# Antibody mutations against an Acetobacter AraC/XylS-type protein

The target is an Acetobacter protein containing a helix-turn-helix domain of the AraC/XylS type, and the sequence used may be just one domain of it. The binder is an antibody Fv.

Target: MLRHAGMSERSFRRHFHGETGMTWQDWIAQARLFHAANLLAEGQRVTDVAADVGYASLSAFAKAFTNLMGISPVRFRDL

Starting antibody: VH: QVQLQQSGPELVRPGVSVKISCKGSGYTRKLRDAHWVKQSHAESLEWIGVIDLGDGETNYNQKFKDKATMTVDISSSTAYLELARLTSEDSAIYYCARSLGSNFPFSYWGQGTLVTVSS VL: DIVMTQTPKFLLVSAGDKVTITCKASQSIGFFLTWYQQKPGQSPKLLIYYVSYRAAGVPDRFTGSGYGTDFTFTISTVQAEDLAVYFCQQTYSYPSTFGGGTKVEIK

A model of the two together, with the target as the first chain:
Amino acid sequence: MLRHAGMSERSFRRHFHGETGMTWQDWIAQARLFHAANLLAEGQRVTDVAADVGYASLSAFAKAFTNLMGISPVRFRDL
Amino acid sequence: QVQLQQSGPELVRPGVSVKISCKGSGYTRKLRDAHWVKQSHAESLEWIGVIDLGDGETNYNQKFKDKATMTVDISSSTAYLELARLTSEDSAIYYCARSLGSNFPFSYWGQGTLVTVSS
Amino acid sequence: DIVMTQTPKFLLVSAGDKVTITCKASQSIGFFLTWYQQKPGQSPKLLIYYVSYRAAGVPDRFTGSGYGTDFTFTISTVQAEDLAVYFCQQTYSYPSTFGGGTKVEIK
Repeated sequence: MLRHAGMSERSFRRHFHGETGMTWQDWIAQARLFHAANLLAEGQRVTDVAADVGYASLSAFAKAFTNLMGISPVRFRDL
Repeated sequence: QVQLQQSGPELVRPGVSVKISCKGSGYTRKLRDAHWVKQSHAESLEWIGVIDLGDGETNYNQKFKDKATMTVDISSSTAYLELARLTSEDSAIYYCARSLGSNFPFSYWGQGTLVTVSS
Repeated sequence: DIVMTQTPKFLLVSAGDKVTITCKASQSIGFFLTWYQQKPGQSPKLLIYYVSYRAAGVPDRFTGSGYGTDFTFTISTVQAEDLAVYFCQQTYSYPSTFGGGTKVEIK
């Protein structure tokens, strides 16, 4: 799943190619997760980022982020 | 406090090669993608390619595949761009930039390296 | 390659005016649209990414909107320090491509 500490998962680089049939809401949700990655890279707290990008539950955010990015929000921030 | 420091300007003759460096400092480990961008004039930015500072994997703009070679020194967080067989059309400012990965914005840019090819 | 058509190429405005710049992609790029500011003698600076998110420290007067192929960048009340060339960029697919730039001058 994840490679060595400090290195990003290659799936991260292939994650988005735009899918036929995606709804506007699907694109918005993905944009929010990509934005979250930028905020985490700045070192912001995972709980604050989840709220800022519109998740009511940290566990829902973590699941969605990990599904899209291939790595947990905490691990990604701490790389 | 991320900083990208590029090597100084180059004045060279046609037919030679030049190698430009871009050293990252500060908090740059997450910014694994190093991009190179050519600016021929004020309204012309062209993406040359990207190299992964973690494993050296590259993706080149086909336009530049026979002109440019990108390499990295992972231990020093330094990316390199080599431009081969220079002509006057290669005269430009060359920027390095860093991003988190594919589909991410270029969050930090070097100061640029002016390459002038003269006869 | 995805062609990014940016208009206008040049704007001469007064301080306090609203500036509007348009970027059109030759095919859908979703939300993978970025705006940069390049002041004279400087490297490009990230202003807005994913259409509408401002980078850290970027003032509220800079906004972006759009989706798919049609994107708009706005400076609500332009200031003297906003004199620059502005570029859009798509990061949807390789090769990444830039718009032709818009030079904004303050009279």

The site is largely helical. At the start, the light chain covers the target's Trp27, Ala31, Phe34 and His35, while the heavy chain reaches Ala37, Asn38, Ala41 and the C-terminal end. Antibody residues are labelled heavy or light and numbered sequentially along each chain; unlabelled residues belong to the target.

All structures and outcomes here are computed predictions, untested by experiment. Each candidate is compared with the parent sequence, meaning the best design so far.

## Heavy F104M + light Y50F

Heavy Phe104, in CDR-H3, rests against Phe34, Ala37 and Met69, and light Tyr50, in CDR-L2, against Phe34 and His35. Consider heavy F104M + light Y50F. Does it raise, lower or preserve binding?

Prediction: Lowers it. The model finds no reliable placement for the antibody. Losing the heavy-chain ring or the light-chain hydroxyl could be responsible.

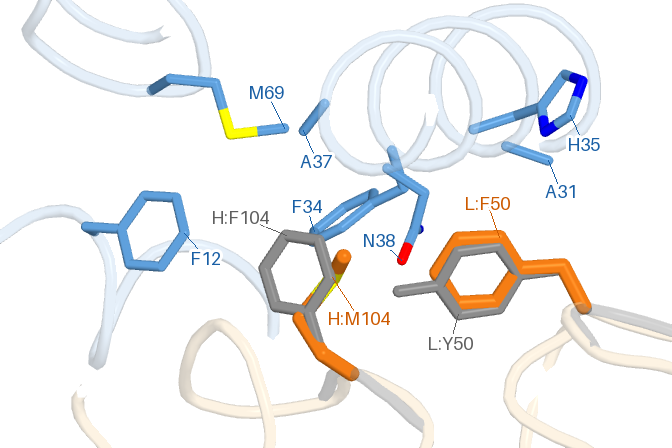
Heavy F104M + light Y50F laid onto the parent's pose near Phe34, His35 and Met69, with old side chains gray, new ones orange and target residues blue. Throughout, dashed lines are the polar contacts of just the one model drawn; the text follows the consensus of the predictions, so the two can differ.

## Heavy N103F + light F31M

Heavy Asn103 grazes Phe34, while light Phe31, in CDR-L1, lies against Trp27, Gln30, Ala31 and Phe34. Does binding get worse or better with heavy N103F + light F31M?

Prediction: Most likely neither. In a shifted pose, heavy Phe103 meets Phe12, Arg13, Phe16, His17 and Phe34, and light Met31 meets Trp24, Trp27 and Ala31. Gains at one position may offset losses at the other. The parent sequence stays.

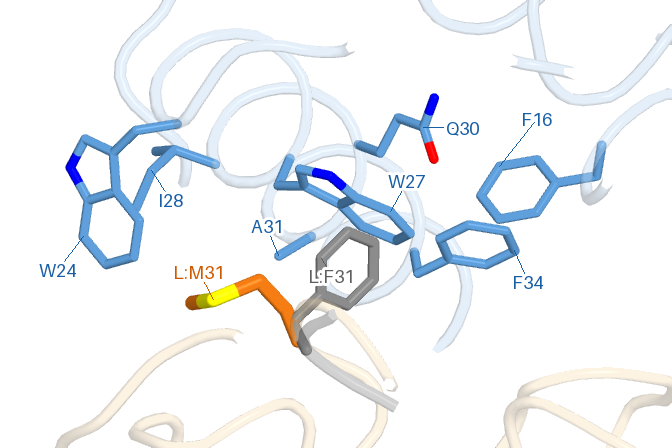
Light F31M beside Trp24, Trp27, Ala31 and Phe34.

## Heavy G101Y + F104Y

Heavy Gly101 has no lasting target contact, and heavy Phe104 sits on Phe34, Ala37 and Met69. How does heavy G101Y + F104Y look for binding?

Prediction: Poor; binding deteriorates. The complex has no dependable pose. Replacing glycine may constrain CDR-H3, or the added hydroxyl at heavy position 104 may fit badly.

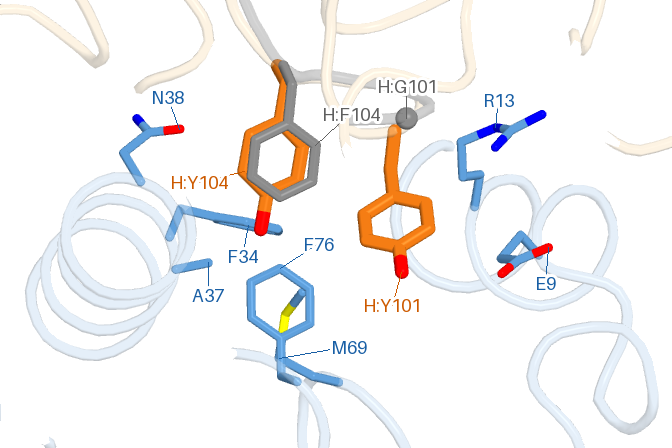
Heavy G101Y + F104Y with Phe34, Ala37, Asn38 and Met69.

## Heavy F104Y

Consider heavy F104Y alone, which adds a hydroxyl to the ring touching Phe34, Ala37 and Met69. Does it raise, lower or preserve binding?

Prediction: Lowers it. Again the model cannot settle on a pose, so this mutation is harmful without G101Y. The greasy patch may offer the hydroxyl neither room nor a hydrogen-bond partner.

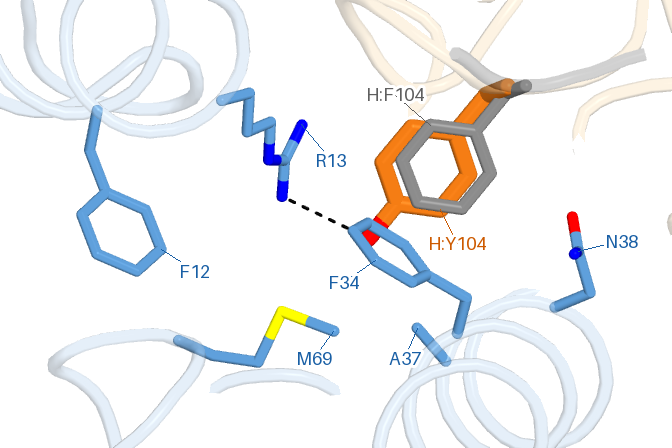
Heavy F104Y near Phe34, Ala37 and Met69.

## Heavy Y27F + light Y92V

Heavy Tyr27 makes no regular contact, whereas light Tyr92, in CDR-L3, leans on Phe16 and His17. Does binding get worse or better with heavy Y27F + light Y92V?

Prediction: Most likely neither. Heavy Phe27 only brushes Ala41, and light Val92 loses hold of the target, suggesting that the tyrosine's packing matters little. Neither mutation is kept.

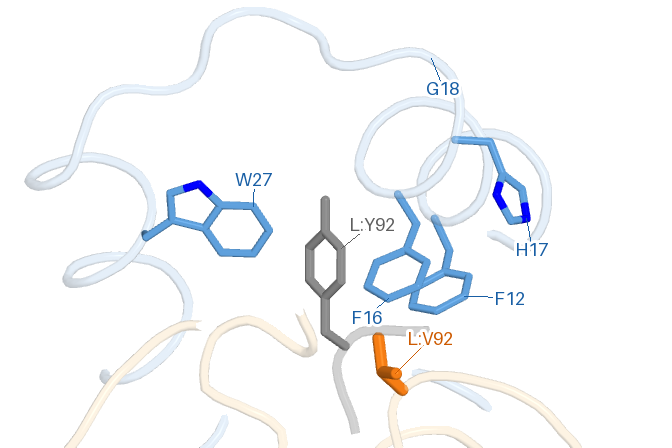
Light Y92V with Phe16 and His17.

## Heavy L100Y

Heavy Leu100, in CDR-H3, nestles against Asn38, Ala41 and Phe76. How does heavy L100Y look for binding?

Prediction: Promising: binding improves. The tyrosine lies against Ala41 and Glu42. As the pose shifts, light Tyr49 gains a hydrogen bond to Asn38, and heavy Phe104 leaves Phe34 and Met69. A ring with a polar tip probably suits this boundary between nonpolar and charged surface. This candidate becomes the parent sequence.

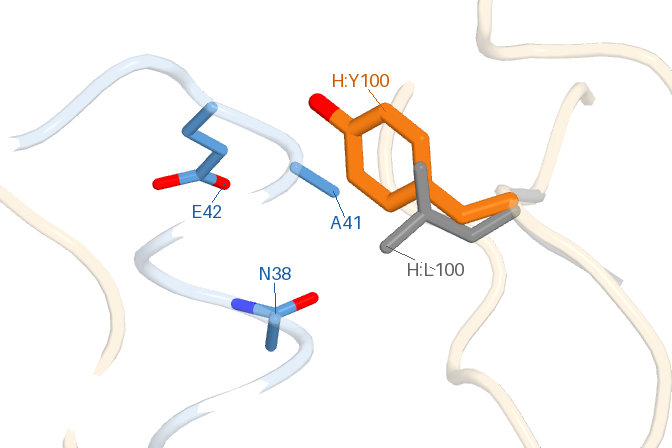
Heavy L100Y beside Asn38, Ala41 and Glu42, with the old binder laid onto the new pose.

## Heavy R29K

Heavy Arg29, in CDR-H1, only skims Leu79. Consider heavy R29K. Does it raise, lower or preserve binding?

Prediction: Preserves it. The lysine keeps the charge but makes no stable contact. In this pose there is apparently little to lose, and the parent sequence is unchanged.

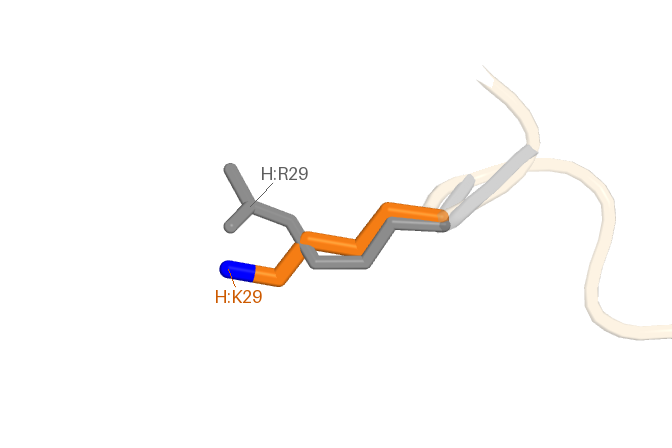
Heavy R29K, with the old binder laid onto the new pose and no target residue close enough to draw.

## Heavy S107R + light Y50V

Heavy Ser107, in CDR-H3, hardly reaches Asn38, and light Tyr50 covers Phe34 and His35. Does binding get worse or better with heavy S107R + light Y50V?

Prediction: Better, most likely. Heavy Arg107 hydrogen-bonds to Asn38 and forms a salt bridge with Glu42, while light Val50 fits against Ala31 and Phe34. The pose moves, bringing heavy Phe104 onto Phe76 and breaking the bond from light Tyr49 to Asn38. Charge pairing and compact nonpolar packing could each help, but their shares are unknown. Both mutations join the parent sequence.

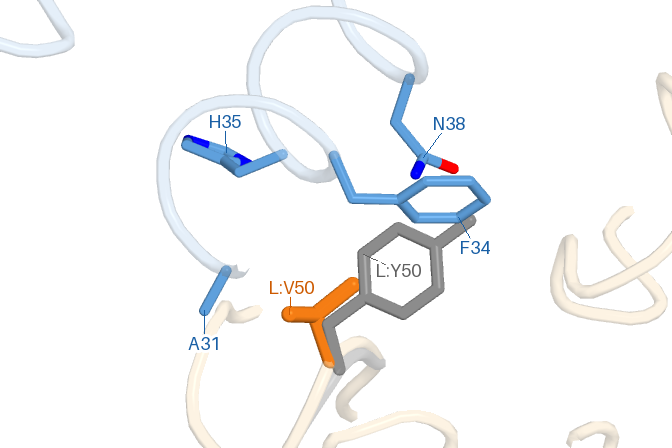
Light Y50V near Ala31, Phe34 and His35, with the old binder laid onto the new pose.

## Light F31N

Light Phe31 now touches Phe16, Gln30, Ala31 and Phe34. How does light F31N look for binding?

Prediction: Poor; binding deteriorates. The asparagine hydrogen-bonds to the backbone of Trp27, but the ring's packing is gone and the pose shifts. One polar bond seems a poor trade for nonpolar bulk, which methionine retained in the earlier paired change.

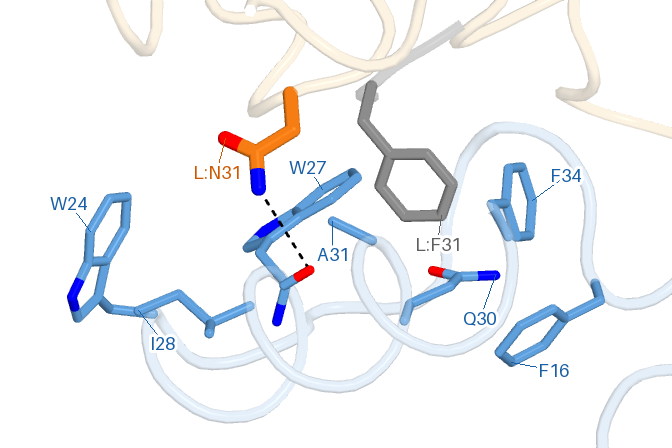
Light F31N among Phe16, Trp27, Ala31 and Phe34.

## Heavy D55S + F104R

Heavy Asp55, in CDR-H2, has no consistent contact, while heavy Phe104 now meets Phe34, Ala37, Asn38 and Phe76. Consider heavy D55S + F104R. Does it raise, lower or preserve binding?

Prediction: Lowers it, and by a lot. Heavy Ser55 stays clear of the target, and heavy Arg104 keeps only Phe76. In the altered pose, heavy Arg107 loses its bond to Asn38 and its packing on Glu42. A charge on a mostly nonpolar patch is the likelier cause, though F104R is not tested alone.

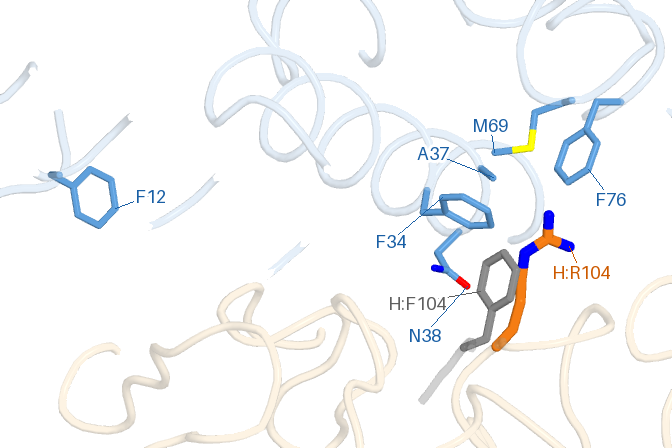
Heavy F104R with Phe34, Ala37, Asn38 and Phe76.

## Light Y53R

Light Tyr53, in CDR-L2, rests on His35. Does binding get worse or better with light Y53R?

Prediction: Worse, most likely. The pose shifts, yet the arginine still lies on His35, so the contacts do not explain the loss. A flat, neutral ring may simply partner histidine better.

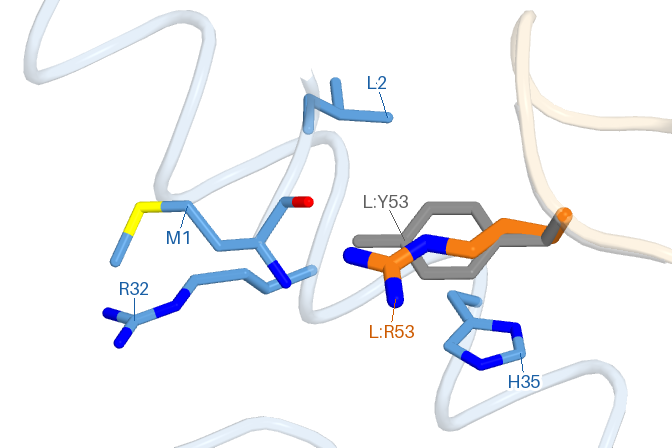
Light Y53R near Arg32 and His35, with the old binder laid onto the new pose.

## Light F32D + Y92K

Light Phe32 presses on Phe16 and Phe34, and light Tyr92 now hydrogen-bonds to His17. How does light F32D + Y92K look for binding?

Prediction: Unremarkable, with binding about unchanged. Light Asp32 scarcely meets Phe34, and light Lys92 has no firm contact. The antibody repositions, putting light Val51 on Trp27 and light Tyr67 on Phe12 and Phe16, which may compensate. The parent sequence stays.

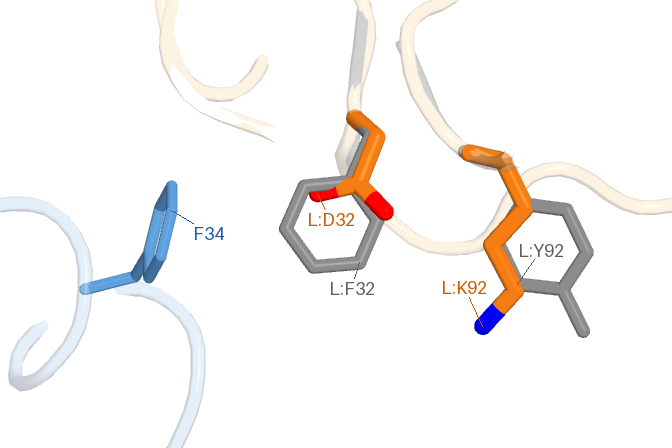
Light F32D + Y92K with Phe34, the old binder laid onto the new pose.

## Light S28L + G30N

In CDR-L1, light Ser28 makes no steady contact and light Gly30 just brushes Trp27. Consider light S28L + G30N. Does it raise, lower or preserve binding?

Prediction: Raises it. Light Leu28 settles against Thr20, and light Asn30 hydrogen-bonds to Trp27. With the pose adjusted, light Val51 reaches Trp27, while heavy Arg29 and heavy Lys30 gain bonds to the backbones of Leu79 and Ala41, respectively. The pair probably extends the interface without sacrificing a packing side chain. Both are carried forward, though neither can be credited alone.

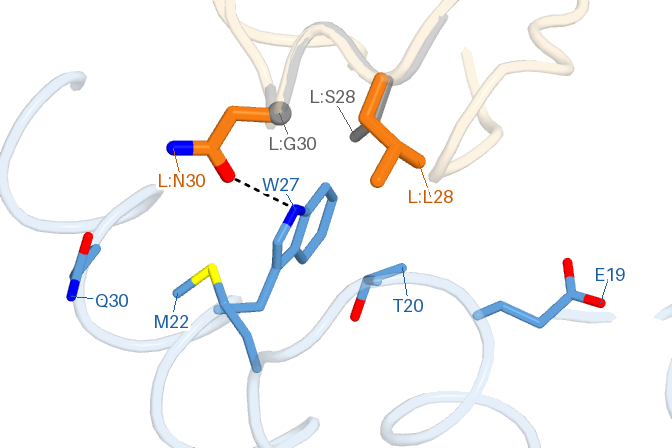
Light S28L + G30N near Thr20 and Trp27, with the old binder laid onto the new pose.

## Heavy G54S + S102R

Neither heavy Gly54 nor heavy Ser102 holds a contact with the target. Does binding get worse or better with heavy G54S + S102R?

Prediction: Most likely neither. The new side chains also find no partner, which may explain the indifference. Heavy Tyr100 and heavy Tyr108 lose hydrogen bonds to Glu42 at no evident cost. The mutations are not kept.

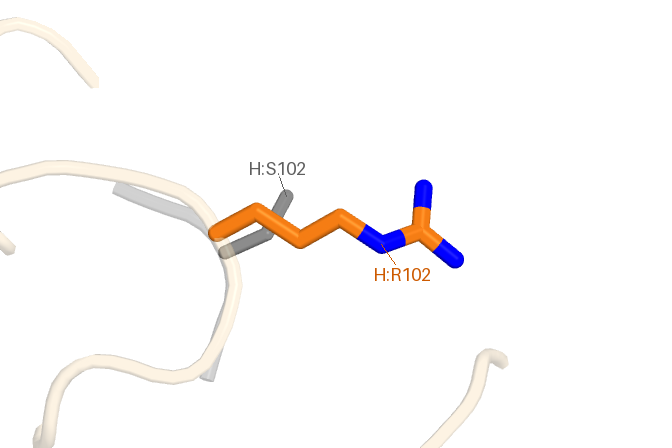
Heavy S102R, with no target residue near enough to draw.

## Heavy R29K + light V50H

Heavy Arg29 now hydrogen-bonds to the backbones of Asp78 and Leu79 and lies against Leu79. Light Val50 touches Ala31 and Phe34. How does heavy R29K + light V50H look for binding?

Prediction: Very poor; binding deteriorates sharply. Heavy Lys29 lets go of the target, light His50 keeps only Phe34, and light Tyr67 leaves Trp27. Histidine may fit the valine's nonpolar spot badly. However, R29K was harmless when the arginine had little contact and now removes hydrogen bonds, so either mutation could be responsible.

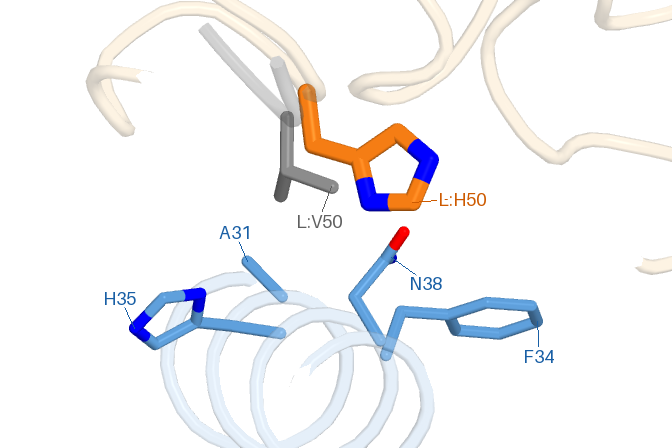
Light V50H beside Ala31, Phe34 and His35.

## The best design and what the target favors

The best design carries heavy L100Y + S107R and light S28L + G30N + Y50V. It is predicted to bind far better than the start, with a confidently modelled interface.

Final antibody: VH: QVQLQQSGPELVRPGVSVKISCKGSGYTRKLRDAHWVKQSHAESLEWIGVIDLGDGETNYNQKFKDKATMTVDISSSTAYLELARLTSEDSAIYYCARSYGSNFPFRYWGQGTLVTVSS VL: DIVMTQTPKFLLVSAGDKVTITCKASQLINFFLTWYQQKPGQSPKLLIYVVSYRAAGVPDRFTGSGYGTDFTFTISTVQAEDLAVYFCQQTYSYPSTFGGGTKVEIK

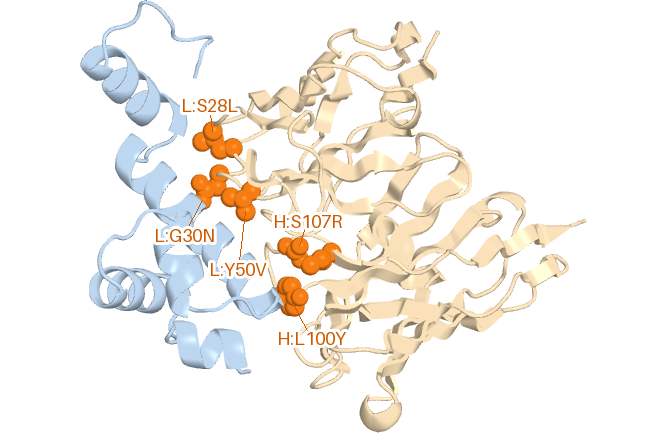
The final complex, with the target pale blue, the antibody pale orange and side chains that differ from the start as orange spheres.

The predictions favor nonpolar packing at the center: phenylalanine at heavy 104 against Ala37, Asn38 and Phe76, a bulky hydrophobe at light 31 over Trp27, Ala31 and Phe34, and compact light Val50 alongside. His35 is covered by light Tyr49 and light Tyr53.

Around that center, they favor heavy Tyr100 and heavy Arg107 by Glu42, light Leu28 on Thr20, and light Asn30 bonding to Trp27. Heavy Arg29 and heavy Lys30 supply hydrogen bonds to the backbone near the target's C-terminus. Light 92 appears tolerant, and light 32 may be too.

The predictions argue against tyrosine at heavy 104, asparagine at light 31 and arginine at light 53. With less certainty, because the mutations come in pairs, they also discourage methionine or arginine at heavy 104, histidine at light 50, and replacing heavy Arg29 once it engages the target.